# Reading a minibinder's interface with a DUF1570 protein

A glutamate flanked by two histidines on one helix marks the site on our target, a DUF1570 domain-containing protein from Gammaproteobacteria. The binder is a 65-residue miniprotein. All structures and binding effects here are computed rather than measured, so they may be mistaken.

Target sequence: MIVQAKLSFDSSLNVVDKAFAIEAGRILADNPIGFAFYARLQRQGTDILFINDPNMAEMGFFYAPINLLTVNMLYHSSAQEVVSTMVHEATHQNGFFRGLPYQHTQFSEYQAFRNELFFENGKRPSLEARFNLWNTIQEKLYPHLPQGKYPFGDIK

Starting binder: MGIHYAFTGEDEYFEEIKKMSPEETIEFLEKLLKNPSLKNDDSEEGEAKKRIFKVVIRYLKKKVA

Predicted structure:
């Protein structure tokens, strides 16, 4: 049984925002890597909300209690950037539905940004790129989050 | 470039909210925003929660209208 994800276009969107959001949905669904993320969102019935809100500092979020993925179009200059944010938040959604309890940590943000890089480049990021990403997350982007899992424990 | 947040499971009243109607969720989140422990929380986490709860409330209000 498949539950379809719902796309919601808030009234705050201007015509350009809506065009970018619609194109982002197409890019995600038509890309083999992107489609896997889209199919997981559909399977779990995740609501996808596009807004333009200057009072929301975040580019996007996943809010698990109501299964909501939100993208703030204000901070996006292209449909490709919107897709990258959708992949990011879909990573949080997938982590929540696979592993309870799921917590917001440096590791969960690492997974989400790594998946953005995978989607954007069409291939797995190198070990060096992943180390640099991890260090950036710990030192600059999310120094206040708990670490969570260490991503390189299996590397010898 | 902005940042992303995920608000998940047990620390966000997941078990309580999943049993609520949209209307009940709105009331619950509005009450949390007025609670001094969150209202006066100026940390990055507290500020993010307040921003996100406001977005969720507006979404739910439009959904139930």

The binder's short strand, residues 5 to 7, pairs with the target's strand at G60 to F62, while its fourth helix lies across the target's sheet. Each step makes two substitutions in the parent sequence, the best binder so far, and is compared with it.

## Step 1: H4->R and I17->V

Problem: What do H4->R, before the strand, and I17->V, in the first helix, do?

Solution: Predicted binding is about the same, so the parent stays. Histidine packs against the target's H88 and F113 and hydrogen-bonds to E89, whereas arginine only grazes other residues. V17 keeps the contact with target P65. The contacts do not explain why losing the histidine costs so little.

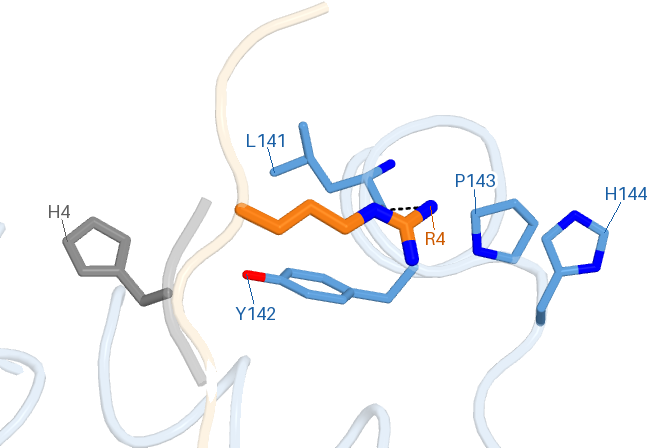
H4->R near target L141, Y142 and H144, with the old binder laid onto the new pose, the old side chain gray, the new one orange and target residues blue. Throughout, dashed lines are the polar contacts of just the one model drawn; the discussion ignores those that don't recur across predictions.

## Step 2: R51->I and K62->Q

Problem: How does the fourth helix respond to R51->I and K62->Q?

Solution: Computed binding hardly moves, and the parent is kept. Salt bridges to the target's E58 and D10 disappear. However, the binder's I51 packs against target N55 and M56, Q62 hydrogen-bonds to D10, and binder R58 gains a bridge to D10, which may compensate.

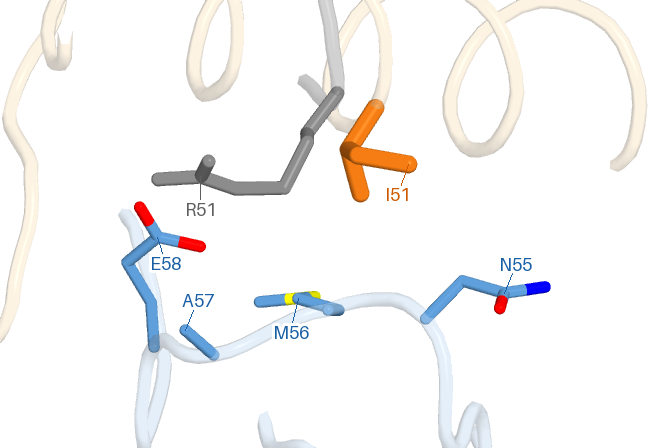
R51->I beside target N55, M56, A57 and E58.

## Step 3: F7->I and K18->R

Problem: What follows from F7->I in the strand and K18->R in the first helix?

Solution: Predicted binding is stronger, and this becomes the parent. Isoleucine retains the backbone hydrogen bonds to target F62 and A64 and the packing on Y63, and also touches P65. Its branched side chain suits a strand and is the likelier contributor, since residue 18 only brushes P65 either way.

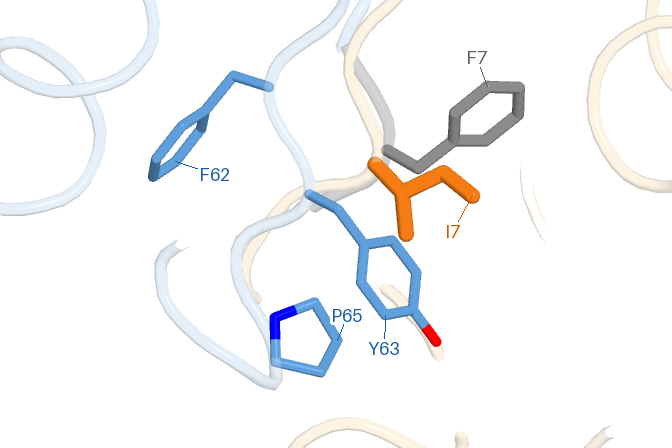
F7->I beside target F62, Y63 and P65.

## Step 4: L29->M and R51->L

Problem: How do L29->M in the second helix and R51->L in the fourth fare?

Solution: The pair scores below the parent and is dropped. Methionine reaches target Y63, but leucine gives up the E58 salt bridge, and the target's D53 and F61 each lose a contact. Step 2 tolerates losing the E58 bridge, so the wider rearrangement may matter more.

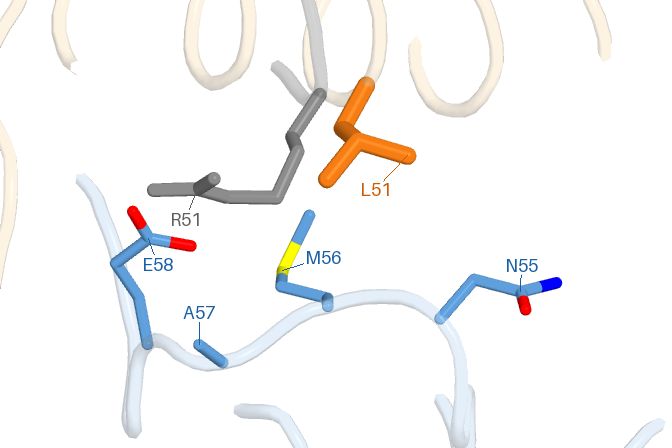
R51->L beside target N55, M56, A57 and E58.

## Step 5: Y5->G and S37->A

Problem: What happens with Y5->G in the strand and S37->A in the third helix?

Solution: Computed binding goes up, and both substitutions are carried forward. Glycine loses tyrosine's packing on target H104 but keeps the backbone bonds to G60 and F62. Binder I3 now reaches target A57 and E58, and binder H4 reaches M59, suggesting that less bulk lets this segment settle. Residue 37 has no lasting target contact.

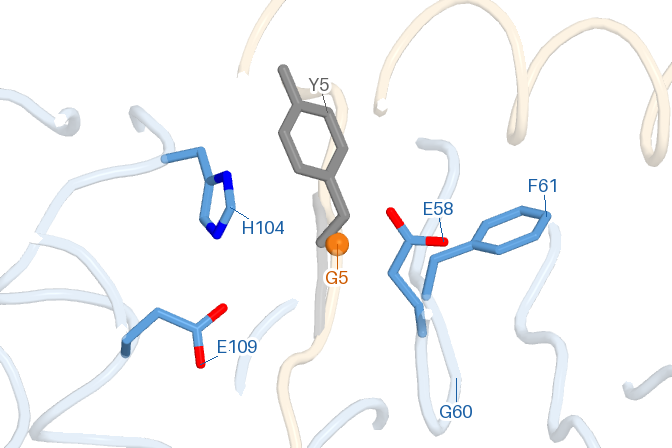
Y5->G among target E58, G60, F61, H104 and E109.

## Step 6: I7->A and R51->E

Problem: What is the effect of I7->A in the strand with R51->E in the fourth helix?

Solution: Predicted binding is weaker, so the parent stands. Alanine loses the backbone bonds to target F62 and A64 and scarcely reaches Y63. Glutamate trades the E58 salt bridge for a place near the target's like-charged D53. Either change could be responsible.

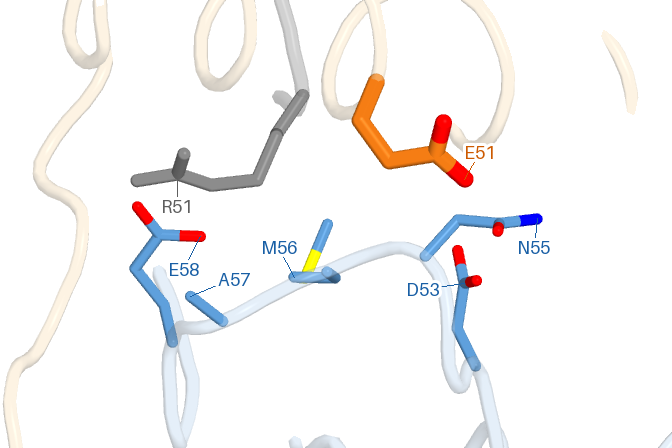
R51->E near target D53, N55, M56 and E58.

## Step 7: G9->P and E10->K

Problem: How does the loop after the strand take G9->P and E10->K?

Solution: The variant scores below the parent and is set aside. Proline packs on target F96, which glycine only skims, and lysine adds P101 to the existing Q103 contact. Meanwhile, the binder's M1, I3 and H4 each lose a contact, so local gains may come at a cost elsewhere.

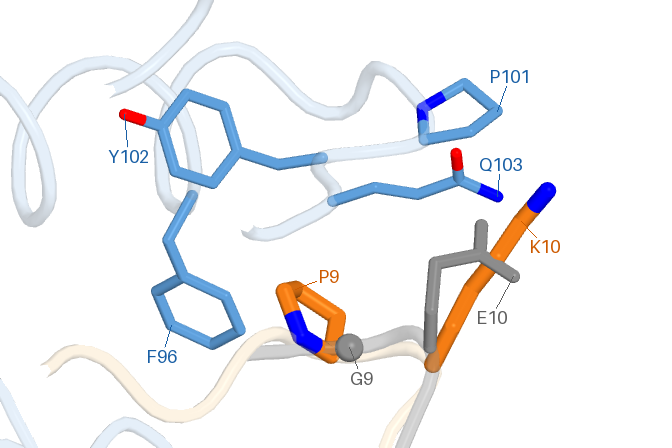
G9->P and E10->K beside target F96, P101, Y102 and Q103.

## Step 8: I7->M and Y59->K

Problem: What comes of I7->M in the strand and Y59->K in the fourth helix?

Solution: Computed binding goes down sharply, and the parent remains. Methionine preserves isoleucine's main contacts. Lysine hydrogen-bonds to target S8 but loses tyrosine's bond to D47 and packing on I66, and binder K63 loses its D47 bridge. The target's greasy L49, I66 and L68 probably suit a ring better than a charge.

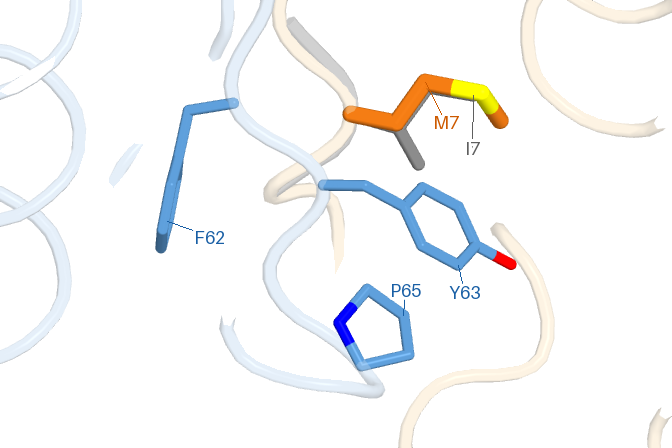
I7->M beside target F62, Y63 and P65.

## Step 9: V55->L and Y59->N

Problem: What do V55->L and Y59->N, a turn apart in the fourth helix, do?

Solution: They are predicted to weaken binding greatly and are discarded. In the parent, valine rests on target I51 and F61, and tyrosine covers L49, I66 and L68. The variant cannot be placed reliably, so its contacts are unknown. Leucine may crowd the interface, or asparagine may leave that patch uncovered.

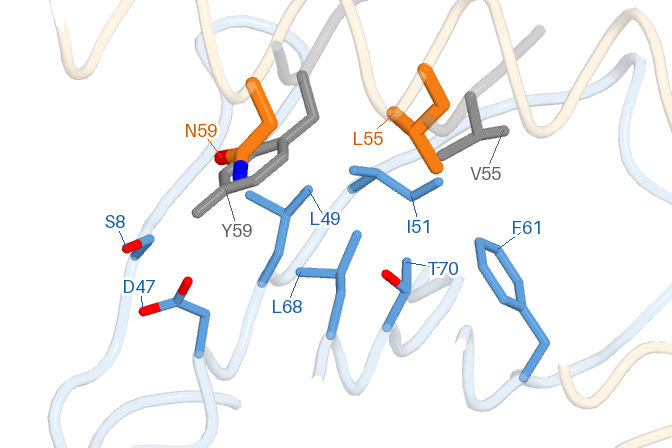
V55->L and Y59->N with target D47, L49, I51, F61 and L68.

## Step 10: I7->Y and I52->V

Problem: How do I7->Y in the strand and I52->V in the fourth helix compare with the parent?

Solution: They score far below it and are not kept. Valine still packs on target F61 and Y63, but tyrosine loses the backbone bonds to F62 and A64. Phenylalanine makes those bonds in the starting binder, so ring size alone is an unlikely explanation.

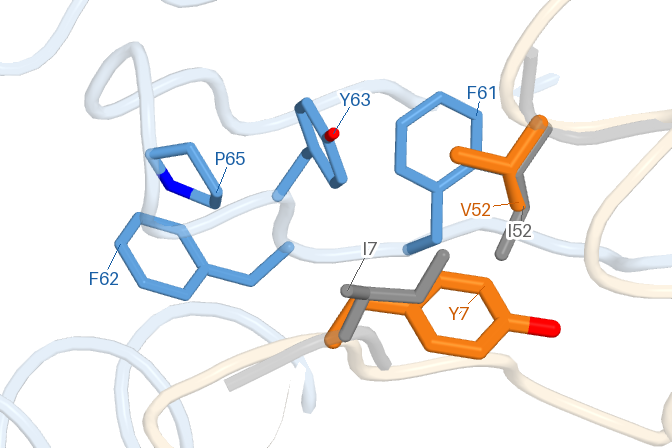
I7->Y and I52->V beside target F61, F62, Y63 and P65.

## Step 11: I7->K and R51->K

Problem: What happens when I7->K and R51->K put lysine in both strand and helix?

Solution: Predicted binding is much weaker, leaving the parent in place. K7 abandons target F62, Y63 and A64 for H104, suggesting that a charge fits poorly at this strand position. K51 exchanges the E58 bridge for a backbone contact with target N55, and binder H4 loses its bond to E89.

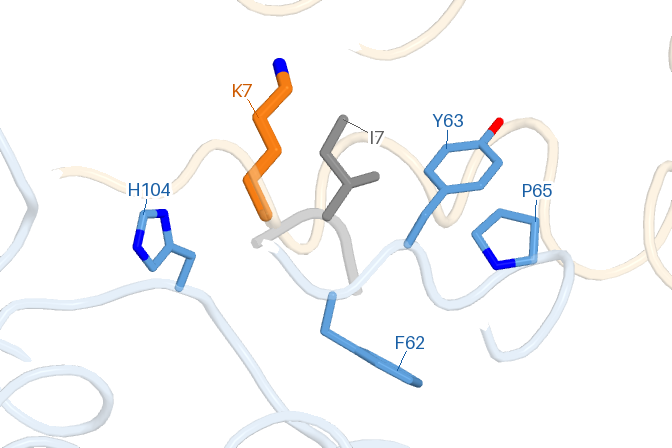
I7->K with target F62, Y63, P65 and H104.

## Step 12: I3->V and G5->Y

Problem: What results from I3->V near the N-terminus and G5->Y in the strand?

Solution: Computed binding falls, so neither is retained. Tyrosine regains target H104, but residue 3 loses A57 and E58, and binder H4 loses M59. This reverses the contact gains of step 5 and fits a preference for glycine, although the shorter valine may share the blame.

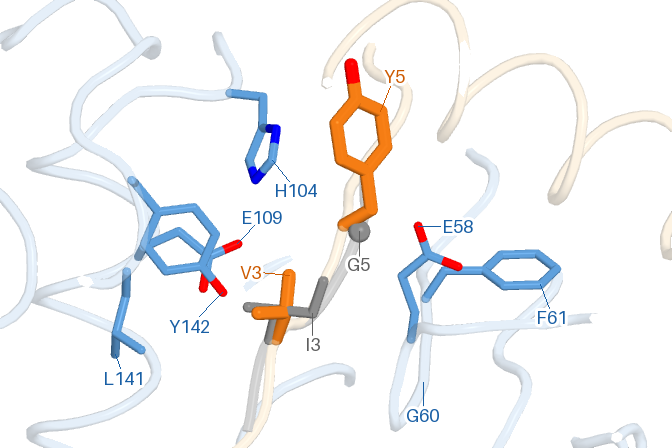
G5->Y and I3->V among target E58, G60, H104 and Y142.

## Step 13: A6->V and R18->L

Problem: How do A6->V in the strand and R18->L in the first helix fare?

Solution: The pair is predicted to weaken binding and is dropped. Valine touches target H92 and H104 just as alanine does, and residue 18 still only grazes P65. The contacts offer no explanation, though space beside the histidines may be tight.

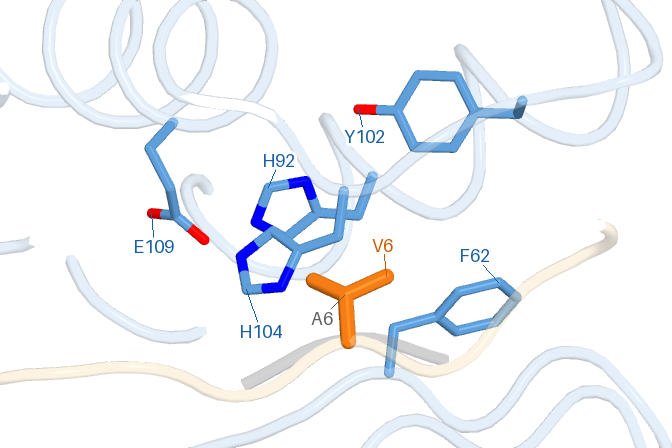
A6->V among target F62, H92, H104 and E109.

## Step 14: H4->L and R18->S

Problem: What do H4->L before the strand and R18->S in the first helix change?

Solution: Computed binding goes down steeply, and the parent holds. Leucine keeps target F113 but loses T85, H88 and the E89 hydrogen bond, while binder M1 loses most of its packing. Residue 18 remains peripheral. Since arginine is tolerated in step 1, position 4 may need polarity more than histidine itself.

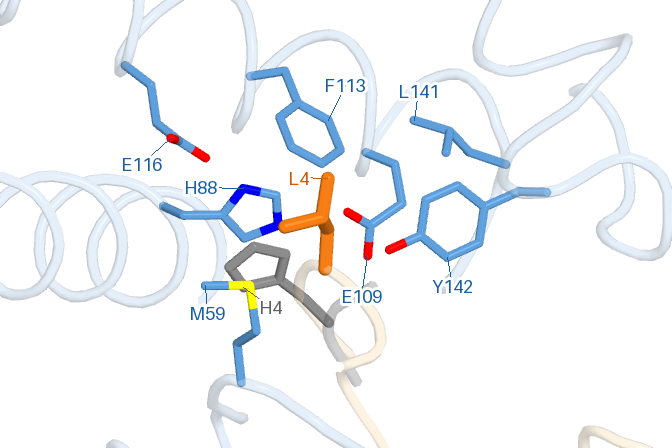
H4->L among target H88, F113, L141 and Y142.

## Step 15: G5->E and K63->L

Problem: What follows from G5->E in the strand and K63->L in the fourth helix?

Solution: Predicted binding is weaker, and the parent is unchanged. Glutamate keeps the strand pairing and hydrogen-bonds to target H104, but sits near the negative E58. Leucine forfeits the salt bridge to target D47. Both changes plausibly worsen the charge match.

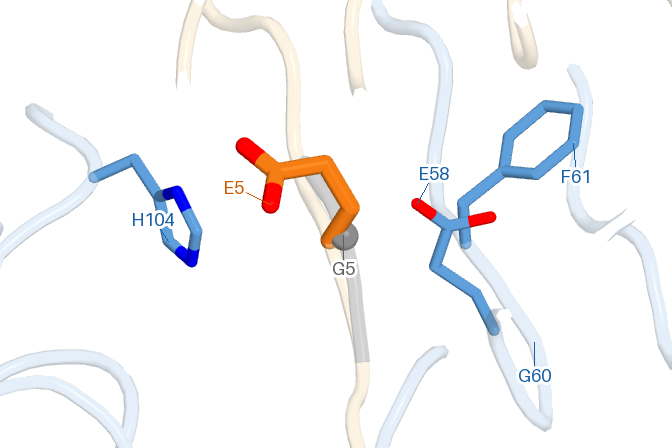
G5->E beside target E58, G60, F61 and H104.

## Step 16: I7->T and I52->Q

Problem: How does the interface respond to I7->T in the strand and I52->Q in the fourth helix?

Solution: The variant scores far below the parent and is discarded. Threonine shifts to target H92 and Y102, and the strand loses its backbone bonds to F62 and A64, so branching alone seems insufficient. Glutamine still touches target F61 and Y63 but brings a polar group to an aromatic surface.

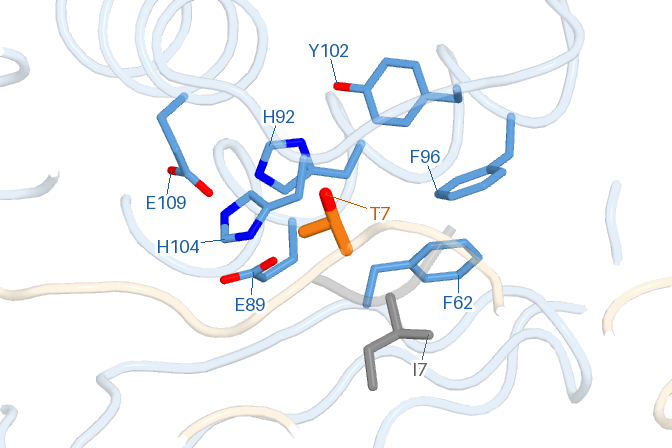
I7->T with target F62, H92, F96 and Y102.

## Step 17: T8->G and G9->P

Problem: What happens with T8->G and G9->P in the loop after the strand?

Solution: They are predicted to strengthen binding and enter the parent sequence. Glycine gives up threonine's packing and hydrogen bond with target Y102, while proline packs on F96. The same proline accompanies a decline in step 7, so context appears to matter. A flexible glycine may help the loop accommodate the rigid ring.

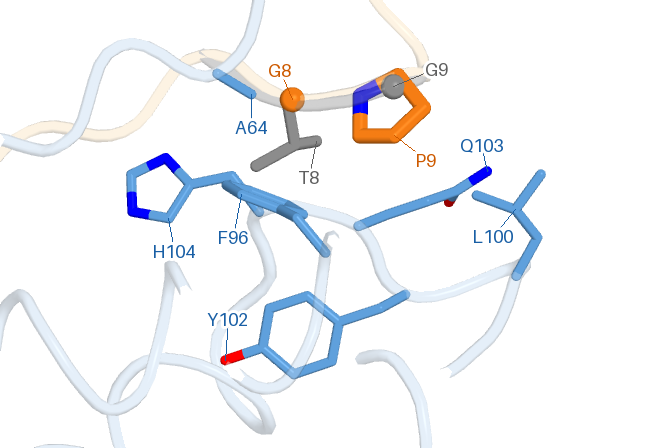
T8->G and G9->P near target A64, F96, Y102 and H104.

## Step 18: E10->F and E44->R

Problem: What do E10->F in that loop and E44->R in the fourth helix do?

Solution: Predicted binding is far weaker, so both are dropped. Phenylalanine moves to target Y63, losing glutamate's packing on Q103 and bond to the H104 backbone. Arginine adds hydrogen bonds to target L141 and H144, but binder M1 and I3 lose packing. The pose seems to shift at the expense of established contacts.

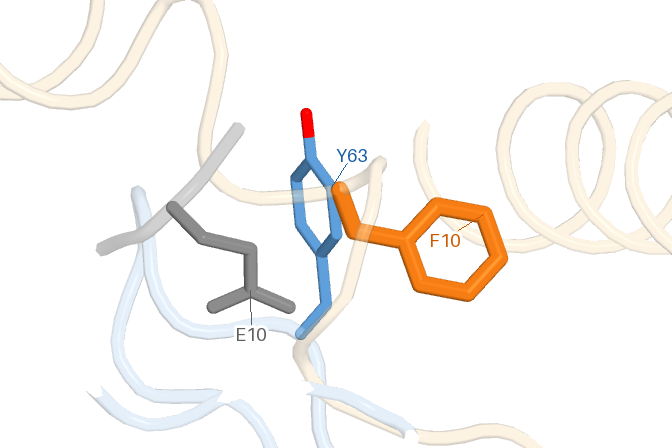
E10->F with target Y63, with the old binder laid onto the new pose.

## The resulting binder

The best design comes from step 17 and carries Y5->G, F7->I, T8->G, G9->P, K18->R and S37->A. Its predicted binding is far stronger than that of the starting binder, and its interface is modelled with confidence.

Final binder: MGIHGAIGPEDEYFEEIRKMSPEETIEFLEKLLKNPALKNDDSEEGEAKKRIFKVVIRYLKKKVA

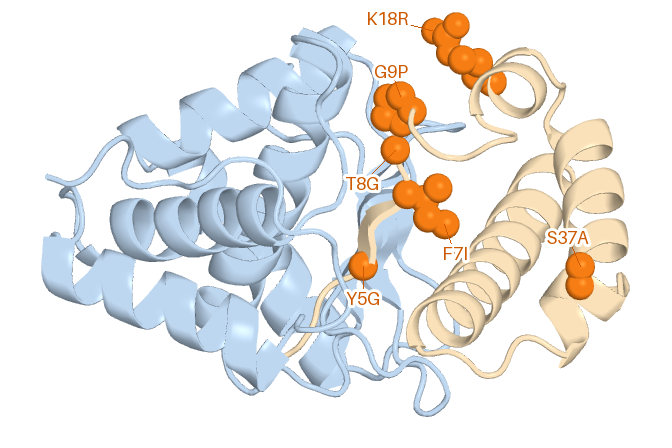
The whole final complex, with the target pale blue, the binder pale orange and side chains that differ from the start as orange spheres.

## What this target wants

The predictions favor a binder strand paired with target G60, F62 and A64, with glycine at position 5, alanine at 6 and isoleucine at 7. Ahead of it, they favor hydrophobic M1 and I3 and a polar residue at 4, where histidine reaches target E89. After it, they favor G8 and P9 together, followed by E10.

On the fourth helix, the favored pattern places hydrophobic I52, V55 and V56 over target F61 and its neighbors, and aromatic Y59 over L49 and L68. Positive side chains at the rim meet the target's D47, D53 and E58, though the E58 bridge appears dispensable.

The predictions argue against polar or very small residues at binder position 7, leucine at 4, replacing Y59, and acids near target D53 or E58. Because every substitution is tested with a partner, these individual preferences remain inferences.